# Exploring a minibinder's interface with a CheW-like protein

Our target is a CheW-like domain-containing protein from Acidiferrobacter, possibly just one domain of it. The site combines strands and loops, with hydrophobic side chains alongside polar and charged ones.

Here is the target: MTDLRHYLQLRFAGQVFLMPNLPDILVEPRENMQVERKGRAAAERTVQGVSWLAYALGPDWAPLPESGWTRAVFLGIHAARPVGLLVDDLHLLPAGDLRVAPFTPLGPAPVPGRHLFPGAAVGQNGLTLVLAIDAVASYLRALGGDHGLGQ

We start from this 80-residue minibinder: MSKKVRFEVPENTIKGYPKGLIAVVEAIPAGLKLATIYDKDGKIVLKNILAIIVEGRVYIVDDENKIIVEVPLSDAEVSN

The predicted pose of the binder on its target:
Amino acid sequence: MTDLRHYLQLRFAGQVFLMPNLPDILVEPRENMQVERKGRAAAERTVQGVSWLAYALGPDWAPLPESGWTRAVFLGIHAARPVGLLVDDLHLLPAGDLRVAPFTPLGPAPVPGRHLFPGAAVGQNGLTLVLAIDAVASYLRALGGDHGLGQ
Amino acid sequence: MSKKVRFEVPENTIKGYPKGLIAVVEAIPAGLKLATIYDKDGKIVLKNILAIIVEGRVYIVDDENKIIVEVPLSDAEVSN
């Protein structure tokens, strides 16, 4: 059972990120994935005849054909188009006080309402970006050739 | 996305470069902010380093999210 106060700590794209551990997230180990490039996706999982595509990201968040990923983090598993983020490592953090400072945008989002990072968790000697799950899912879907970084 | 944040890196922050480093922070299309650090001659010292702007400060962090540069945003030049 997922505690709504818990965060997942993810390593991908050369960095560490946080995201809320929500019920519509499914984590799969690499051994449960079909590791074969499909367009920009580096892996997929077939669920009840539907292909769930998963993407590895480089430091600039561009898709990579492969990486040292060990897990797929699927987002929106109860929605029409689940999509996966391939991560090098994943930890469920214990419930606790996580201070999140709101992000200062440099300018407008590339698409209205699509800022990927609502804020940063402030630690003793570090800062970790917090992911907006719906925005990340939309970003990953757009890599698959959806027509819509704006939709 | 059109804005750049430019500032002088505090002295003795990066080994081998006691002063004169300039950081330029830009958003890339994903909305992530990346810094490029230049030496006094305009040569790139570091590139594609994560920058985070929160609570009126600009941070540059390493690949373990440890803060390596921290300056007030008020010390930076923000330009299009």

Every structure and outcome here is computed, and none has been checked in the laboratory. Each candidate is made from the best design so far, the parent, and compared with it.

## p.Tyr59Trp and p.Asn65Leu

We begin with a pair of changes. Binder Tyr59, in strand 5, rests against target Leu127. Binder Asn65, in a loop, hydrogen-bonds to target Gln15 and the backbones of Val16 and Leu127.

This candidate is a far poorer predicted binder, and we keep the starting design. The model cannot place it reliably, so there are no new contacts to read. Leucine lacks asparagine's hydrogen-bonding amide and tryptophan needs more room than tyrosine; either could be responsible.

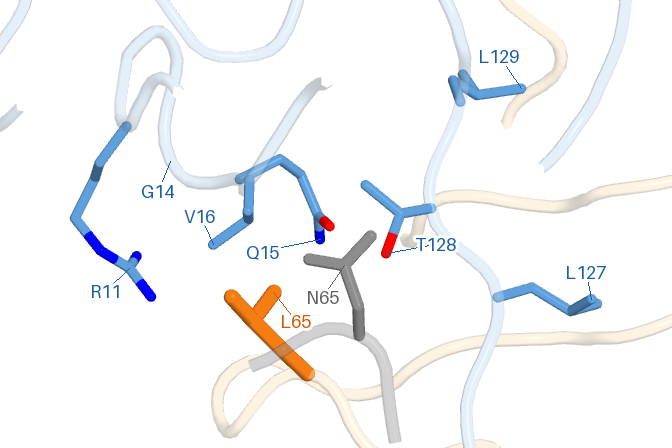
Here p.Asn65Leu is laid onto the parent's pose near target Gln15, Val16 and Leu127, with the old side chain gray, the new one orange and target residues blue. Each close-up shows one of several predicted models, with close polar atoms joined by dashes; the text follows the consensus of the predictions, so the two can differ.

## p.Asn48Arg and p.Ile67Val

Binder Asn48, in strand 4, has no lasting contact with the target. The loop residue Ile67 touches target Asn125, Gly126 and Leu127, and bonds backbone to backbone with Asn125.

Predicted affinity increases, and this becomes the parent. Val67 keeps the backbone bond but no longer leans on Asn125, while Arg48 just reaches target Asp60. Binder Lys3 also gains a backbone bond with target Leu106. A positive charge near Asp60 may help, though we cannot divide the credit.

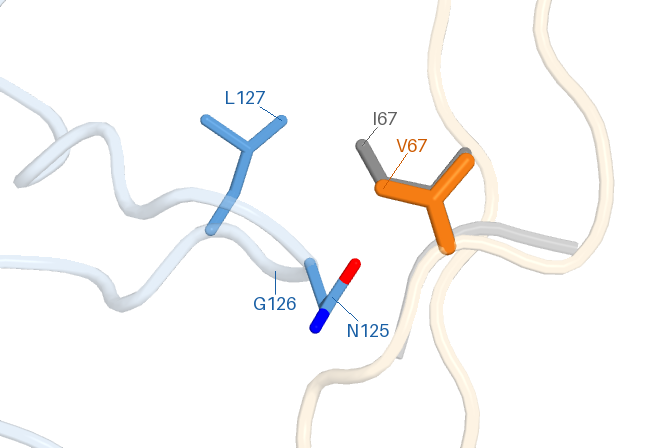
The change p.Ile67Val is shown beside target Asn125, Gly126 and Leu127.

## p.Val25Met

In binder strand 2, Val25 only grazes target Leu106. With methionine there, the modelled interaction gets weaker, so valine stays.

Met25 finds no stable contact. Binder Lys33 loses its contact with target Phe103, and both it and Ile53 lose a hydrogen bond to target Thr104. Perhaps the longer side chain unsettles its neighbours.

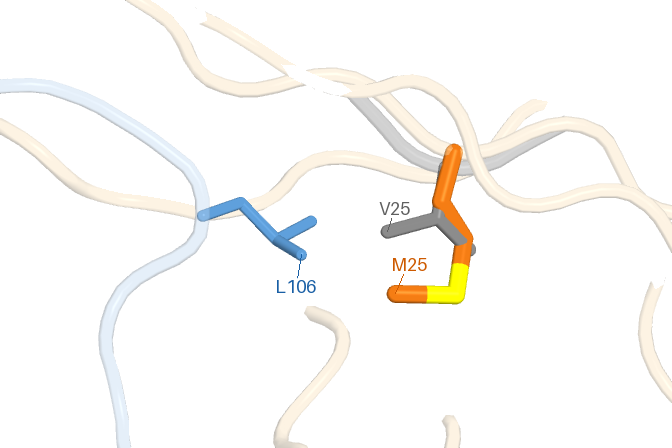
We see p.Val25Met with target Leu106.

## p.Ile52Leu

Now consider swapping isomers. Binder Ile52, in strand 4, sits against target Leu127 and Leu129.

The leucine candidate comes out far behind in the prediction and is dropped. Leu52 touches only Leu129, binder Ile53 loses a hydrogen bond to target Thor104, and binder Val54 leaves target Ala101. Isoleucine branches closer to the backbone and suits strands well, so shape probably matters here beyond hydrophobicity.

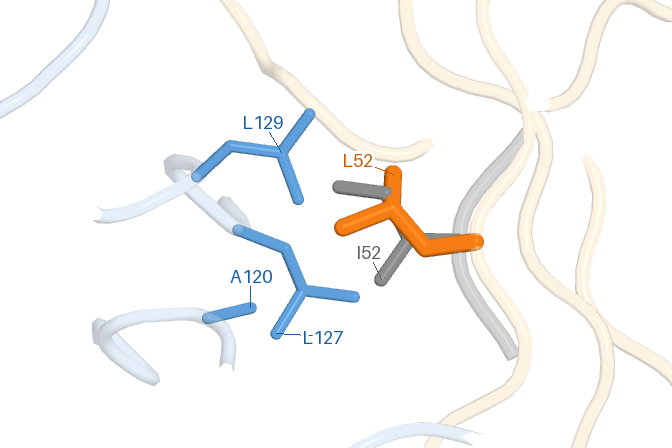
This view shows p.Ile52Leu with target Ala120, Leu127 and Leu129.

## p.Met1Ile and p.Asp62Tyr

Both positions lie in binder loops. Met1 brushes target Leu106, and the backbone of Asp62 hydrogen-bonds to target Gln15.

Predicted affinity decreases sharply, and neither change is kept. Neither new residue holds a contact. Binder Lys3 trades its backbone bond with Leu106 for simple contact, and binder Leu32 leaves target Trp61. Aspartate may help shape its loop, but this pair cannot establish that.

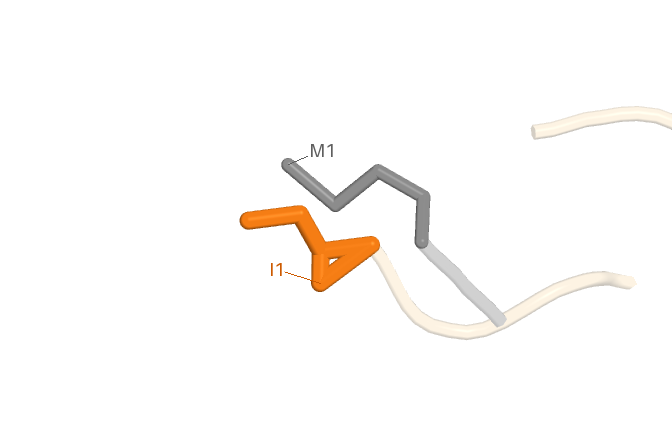
The change p.Met1Ile appears with no target residue near enough to draw.

## p.Val25Tyr and p.Asn65Val

In this parent, binder Val25 lightly touches target Leu106, while Asn65 bonds to the backbones of target Val16 and Leu127.

By the model, the candidate is much less likely to bind, and the parent stands. No dependable binding arrangement emerges. Bulk at position 25 and loss of the amide at 65 are both plausible causes.

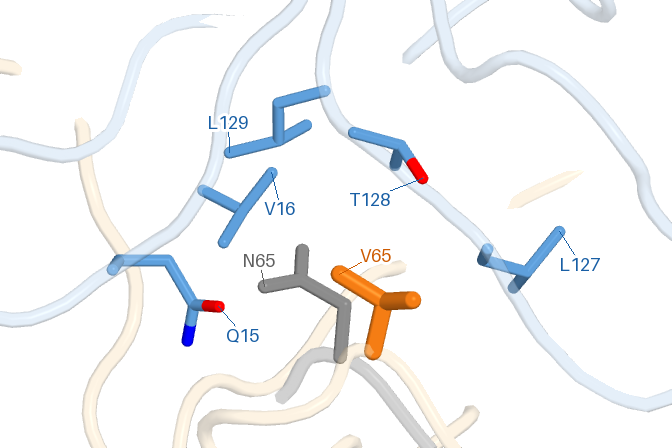
Here is p.Asn65Val near target Gln15, Val16 and Leu127.

## p.Leu50Asn and p.Asn65Leu

These changes exchange a hydrophobic residue and a polar one. Binder Leu50, in strand 4, lies against target Gln15 and Leu129, and Asn65 offers its amide to the target backbone.

The modelled interaction gets much weaker, so we discard both. Asn50 hardly reaches either partner. Leu65 touches target Val16 and Thr128 and keeps the main-chain bond with Leu127, but the side-chain hydrogen bonds disappear. The cost may come from lost hydrophobic contact, lost polar bonds, or both.

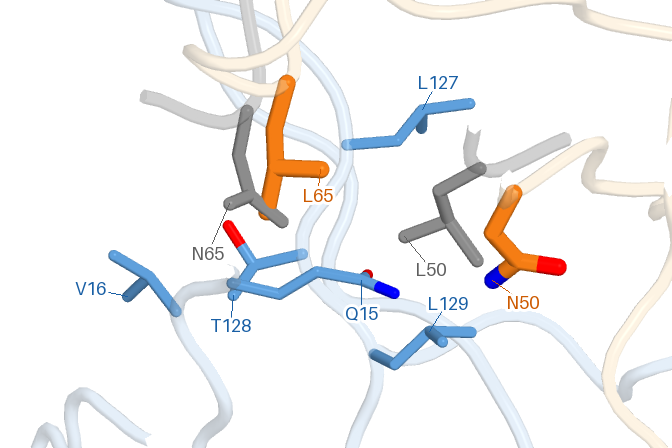
Both p.Asn65Leu and p.Leu50Asn are shown with target Gln15, Val16, Leu127, Thr128 and Leu129.

## p.Glu26Leu

Binder Glu26, in strand 2, makes only glancing contact with target Leu106. Leucine leaves predicted affinity about where it was, and the parent is retained. Leu26 has no persistent target contact, which suggests this position contributes little to the interface.

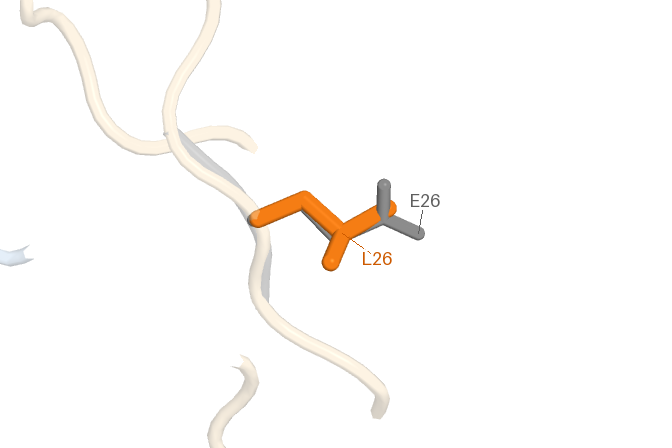
We see p.Glu26Leu with no target residue in drawing range.

## p.Asn65Lys

Here binder Asn65, with its bonds to the backbones of target Val16 and Leu127, changes alone. The result is a poorer predicted binder, and asparagine stays.

Lys65 hydrogen-bonds to target Gln9, touches Val16 and Thr128, and keeps the main-chain bond with Leu127. However, the amide's bonds are gone, as are backbone bonds from binder Asp62 and Val67. A short amide that both donates and accepts hydrogen bonds seems to fit best, consistent with the leucine and valine candidates.

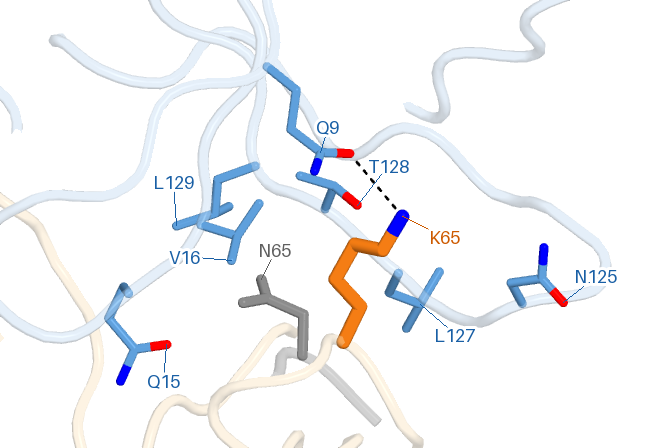
This is p.Asn65Lys near target Gln9, Val16, Leu127 and Thr128.

## p.Ile28Thr

Binder Ile28, in strand 2, rests against target Asp60. The threonine candidate comes out ahead in the prediction and becomes the parent.

Thr28 still touches Asp60, and binder Leu32 and Leu34 now join it, while Lys3 settles against target Leu106. A smaller, polar side chain is probably a better neighbour for a carboxylate, and may let strand 3 approach.

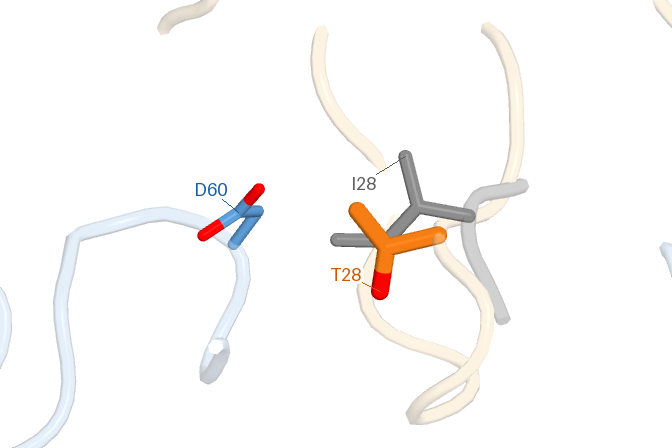
The change p.Ile28Thr is drawn beside target Asp60.

## p.Glu64Asp

Glu64, in a binder loop, forms a salt bridge with target Arg11. What happens when we shorten it? The prediction is essentially level, and we keep glutamate. Asp64 makes the same bridge, so either length apparently serves.

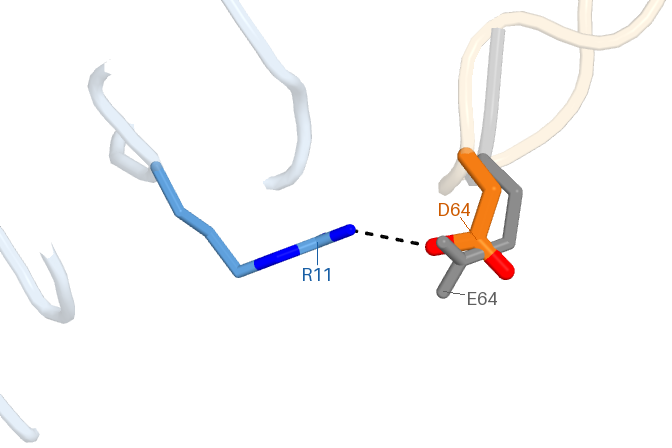
Here p.Glu64Asp is shown with target Arg11.

## p.Lys3Arg

Binder Lys3, in the N-terminal loop, touches target Leu106 and pairs with its backbone. With arginine, the modelled interaction is about as strong, so the parent remains.

Arg3 keeps the backbone pairing and exchanges the packing contact for a hydrogen bond to the backbone of target Pro105. The gain and loss may cancel.

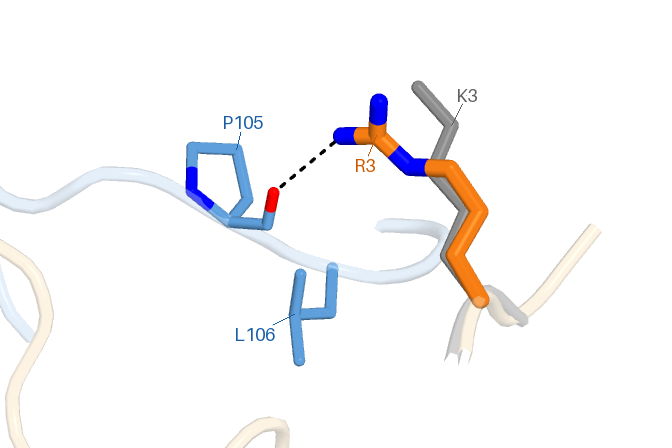
We see p.Lys3Arg beside target Pro105 and Leu106.

## p.Asp62Val

Binder Asp62 meets target Gln15 through a backbone hydrogen bond. Predicted affinity decreases with valine, which is not carried forward.

Val62 makes no lasting contact, and neighbouring Asp63 loses its backbone bond to target Arg11. The tyrosine candidate also loses the Gln15 bond, so aspartate may hold this loop in a shape that presents its backbone to the target.

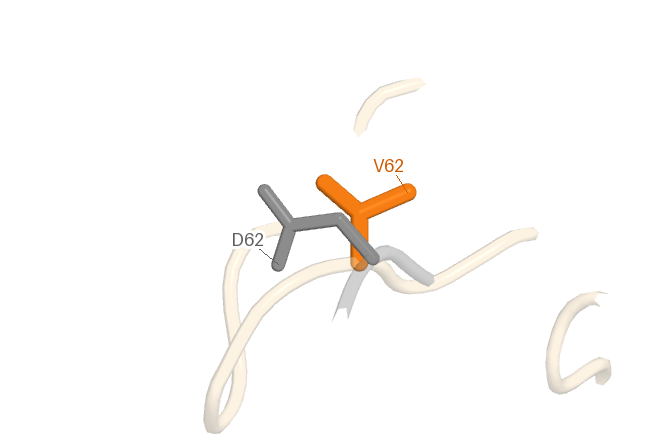
This view shows p.Asp62Val, with no target residue close enough to include.

## p.Lys33Arg and p.Ile53Tyr

Binder Lys33, in strand 3, lies along target Phe103, Pro105 and Leu106 and bonds to the backbone of Thr104. Binder Ile53, in strand 4, pairs with that same backbone and touches Thor104 and Leu106.

Together, the changes give a much poorer predicted binder, and we set them aside. Both new residues contact only Leu106, with Arg33 bonding to its backbone. Larger side chains may push this target loop out of register, though neither change is tested alone.

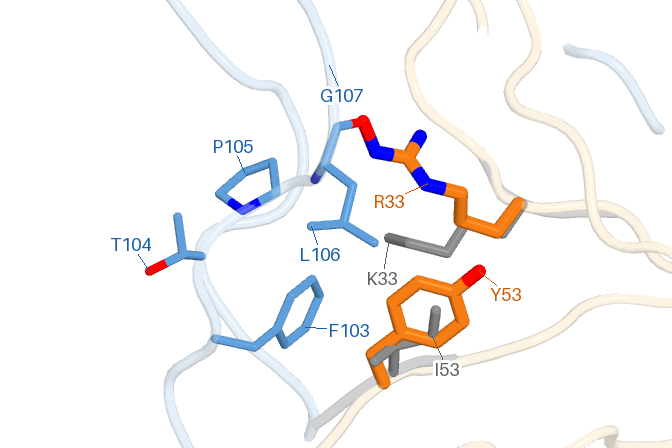
Both p.Lys33Arg and p.Ile53Tyr appear along target Phe103 to Gly107.

## p.Lys33Leu

Now binder Lys33 changes by itself, starting from those same contacts along target Phe103 to Leu106. The modelled interaction gets stronger, and we have a new parent.

Leu33 touches Phe103 and Leu106 without the hydrogen bond to Thr104, and binder Ala27 gains contact with Leu106. Removing a charge from beside these hydrophobic residues probably outweighs the lost bond.

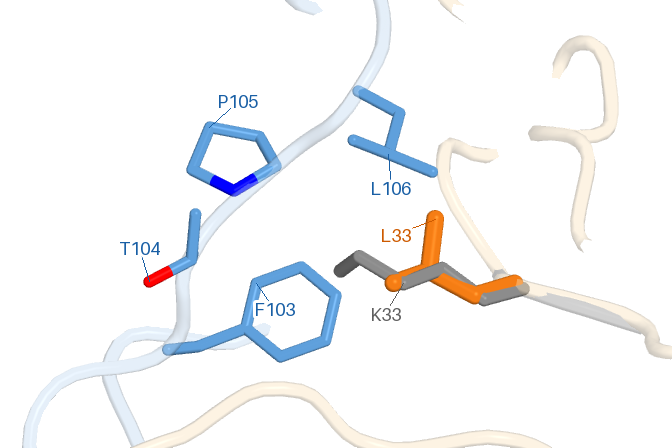
Here is p.Lys33Leu with target Phe103, Thr104, Pro105 and Leu106.

## p.Gly31Tyr

Binder Gly31, in strand 3, is just within reach of target Phe103 and Phe117. Tyrosine makes binding far less likely, by the model, so glycine stays.

Tyr31 meets target Pro110 instead, while binder Ala27 and Val54 lose their contacts with target Leu106 and Leu127, respectively. There may simply be no room for a ring without shifting the interface.

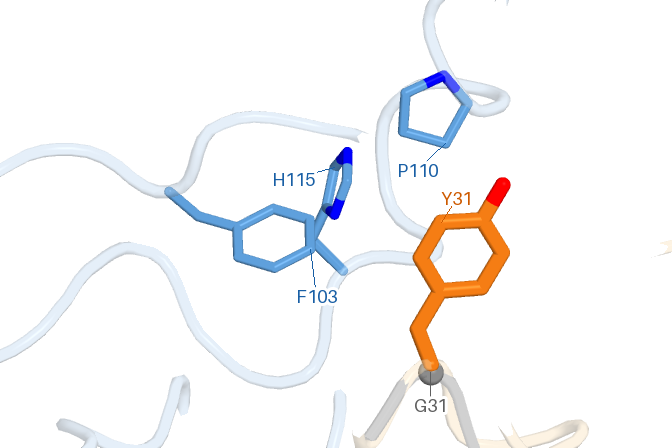
The change p.Gly31Tyr is shown among target Phe103, Pro110 and His115.

## p.Leu33Gln and p.Glu55Asp

Binder Leu33 contacts target Phe103 and Leu106. Glu55, in a binder loop, forms a salt bridge with target Arg99 and touches Ala101.

Predicted affinity hardly moves, and the parent is kept. Gln33 retains leucine's contacts, adds Pro105, and bonds to the backbones of Thr104 and Leu106. Asp55 keeps the bridge but loses Ala101. Position 33 may accept a neutral polar side chain too, although opposing effects could be hidden in this pair.

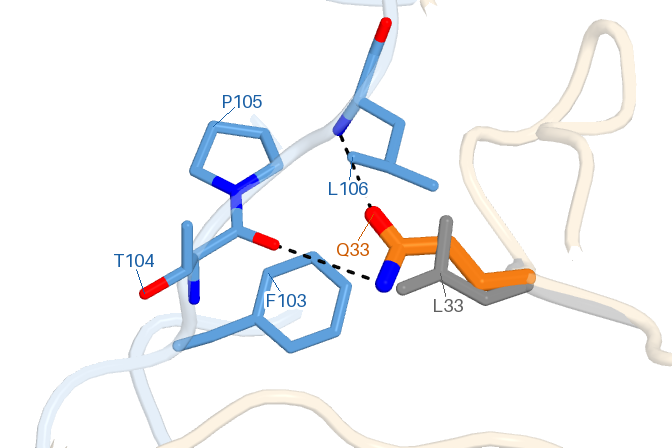
We see p.Leu33Gln alongside target Phe103 to Leu106.

## The design with p.Ile28Thr, p.Lys33Leu, p.Asn48Arg and p.Ile67Val

The best design overall carries these four changes: MSKKVRFEVPENTIKGYPKGLIAVVEATPAGLLLATIYDKDGKIVLKRILAIIVEGRVYIVDDENKVIVEVPLSDAEVSN

It is a far better predicted binder than the start, and its interface is modelled with confidence. Binder Arg48 now forms a salt bridge with target Asp60.

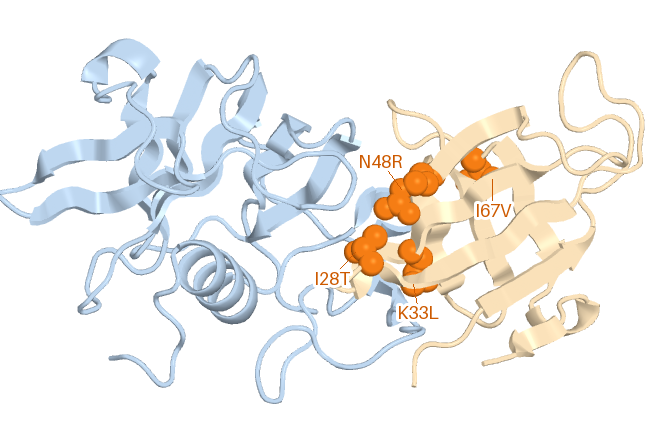
The whole complex shows the target in pale blue and the binder in pale orange, with side chains that differ from the start as orange spheres.

So what does this target want? The predictions favor a closely fitted hydrophobic centre: binder Leu50 and Ile52 against the target strand bearing Leu127 and Leu129, Ile53 paired with the backbone of target Thor104, and an uncharged residue such as leucine at 33 beside target Phe103 and Leu106.

Around that centre, they favor matching polar groups. These are binder Asn65 for the target backbone, Asp62 in the same loop, and a small polar residue at 28 near target Asp60, perhaps helped by Arg48. Acids of either length at binder positions 55 and 64 reach target Arg99 and Arg11, respectively.

The predictions argue against bulk at binder positions 25 and 31, leucine at 52, and replacing Asp62 or Asn65. Throughout, they favor side chains that suit their local chemistry while leaving the backbone pairings intact.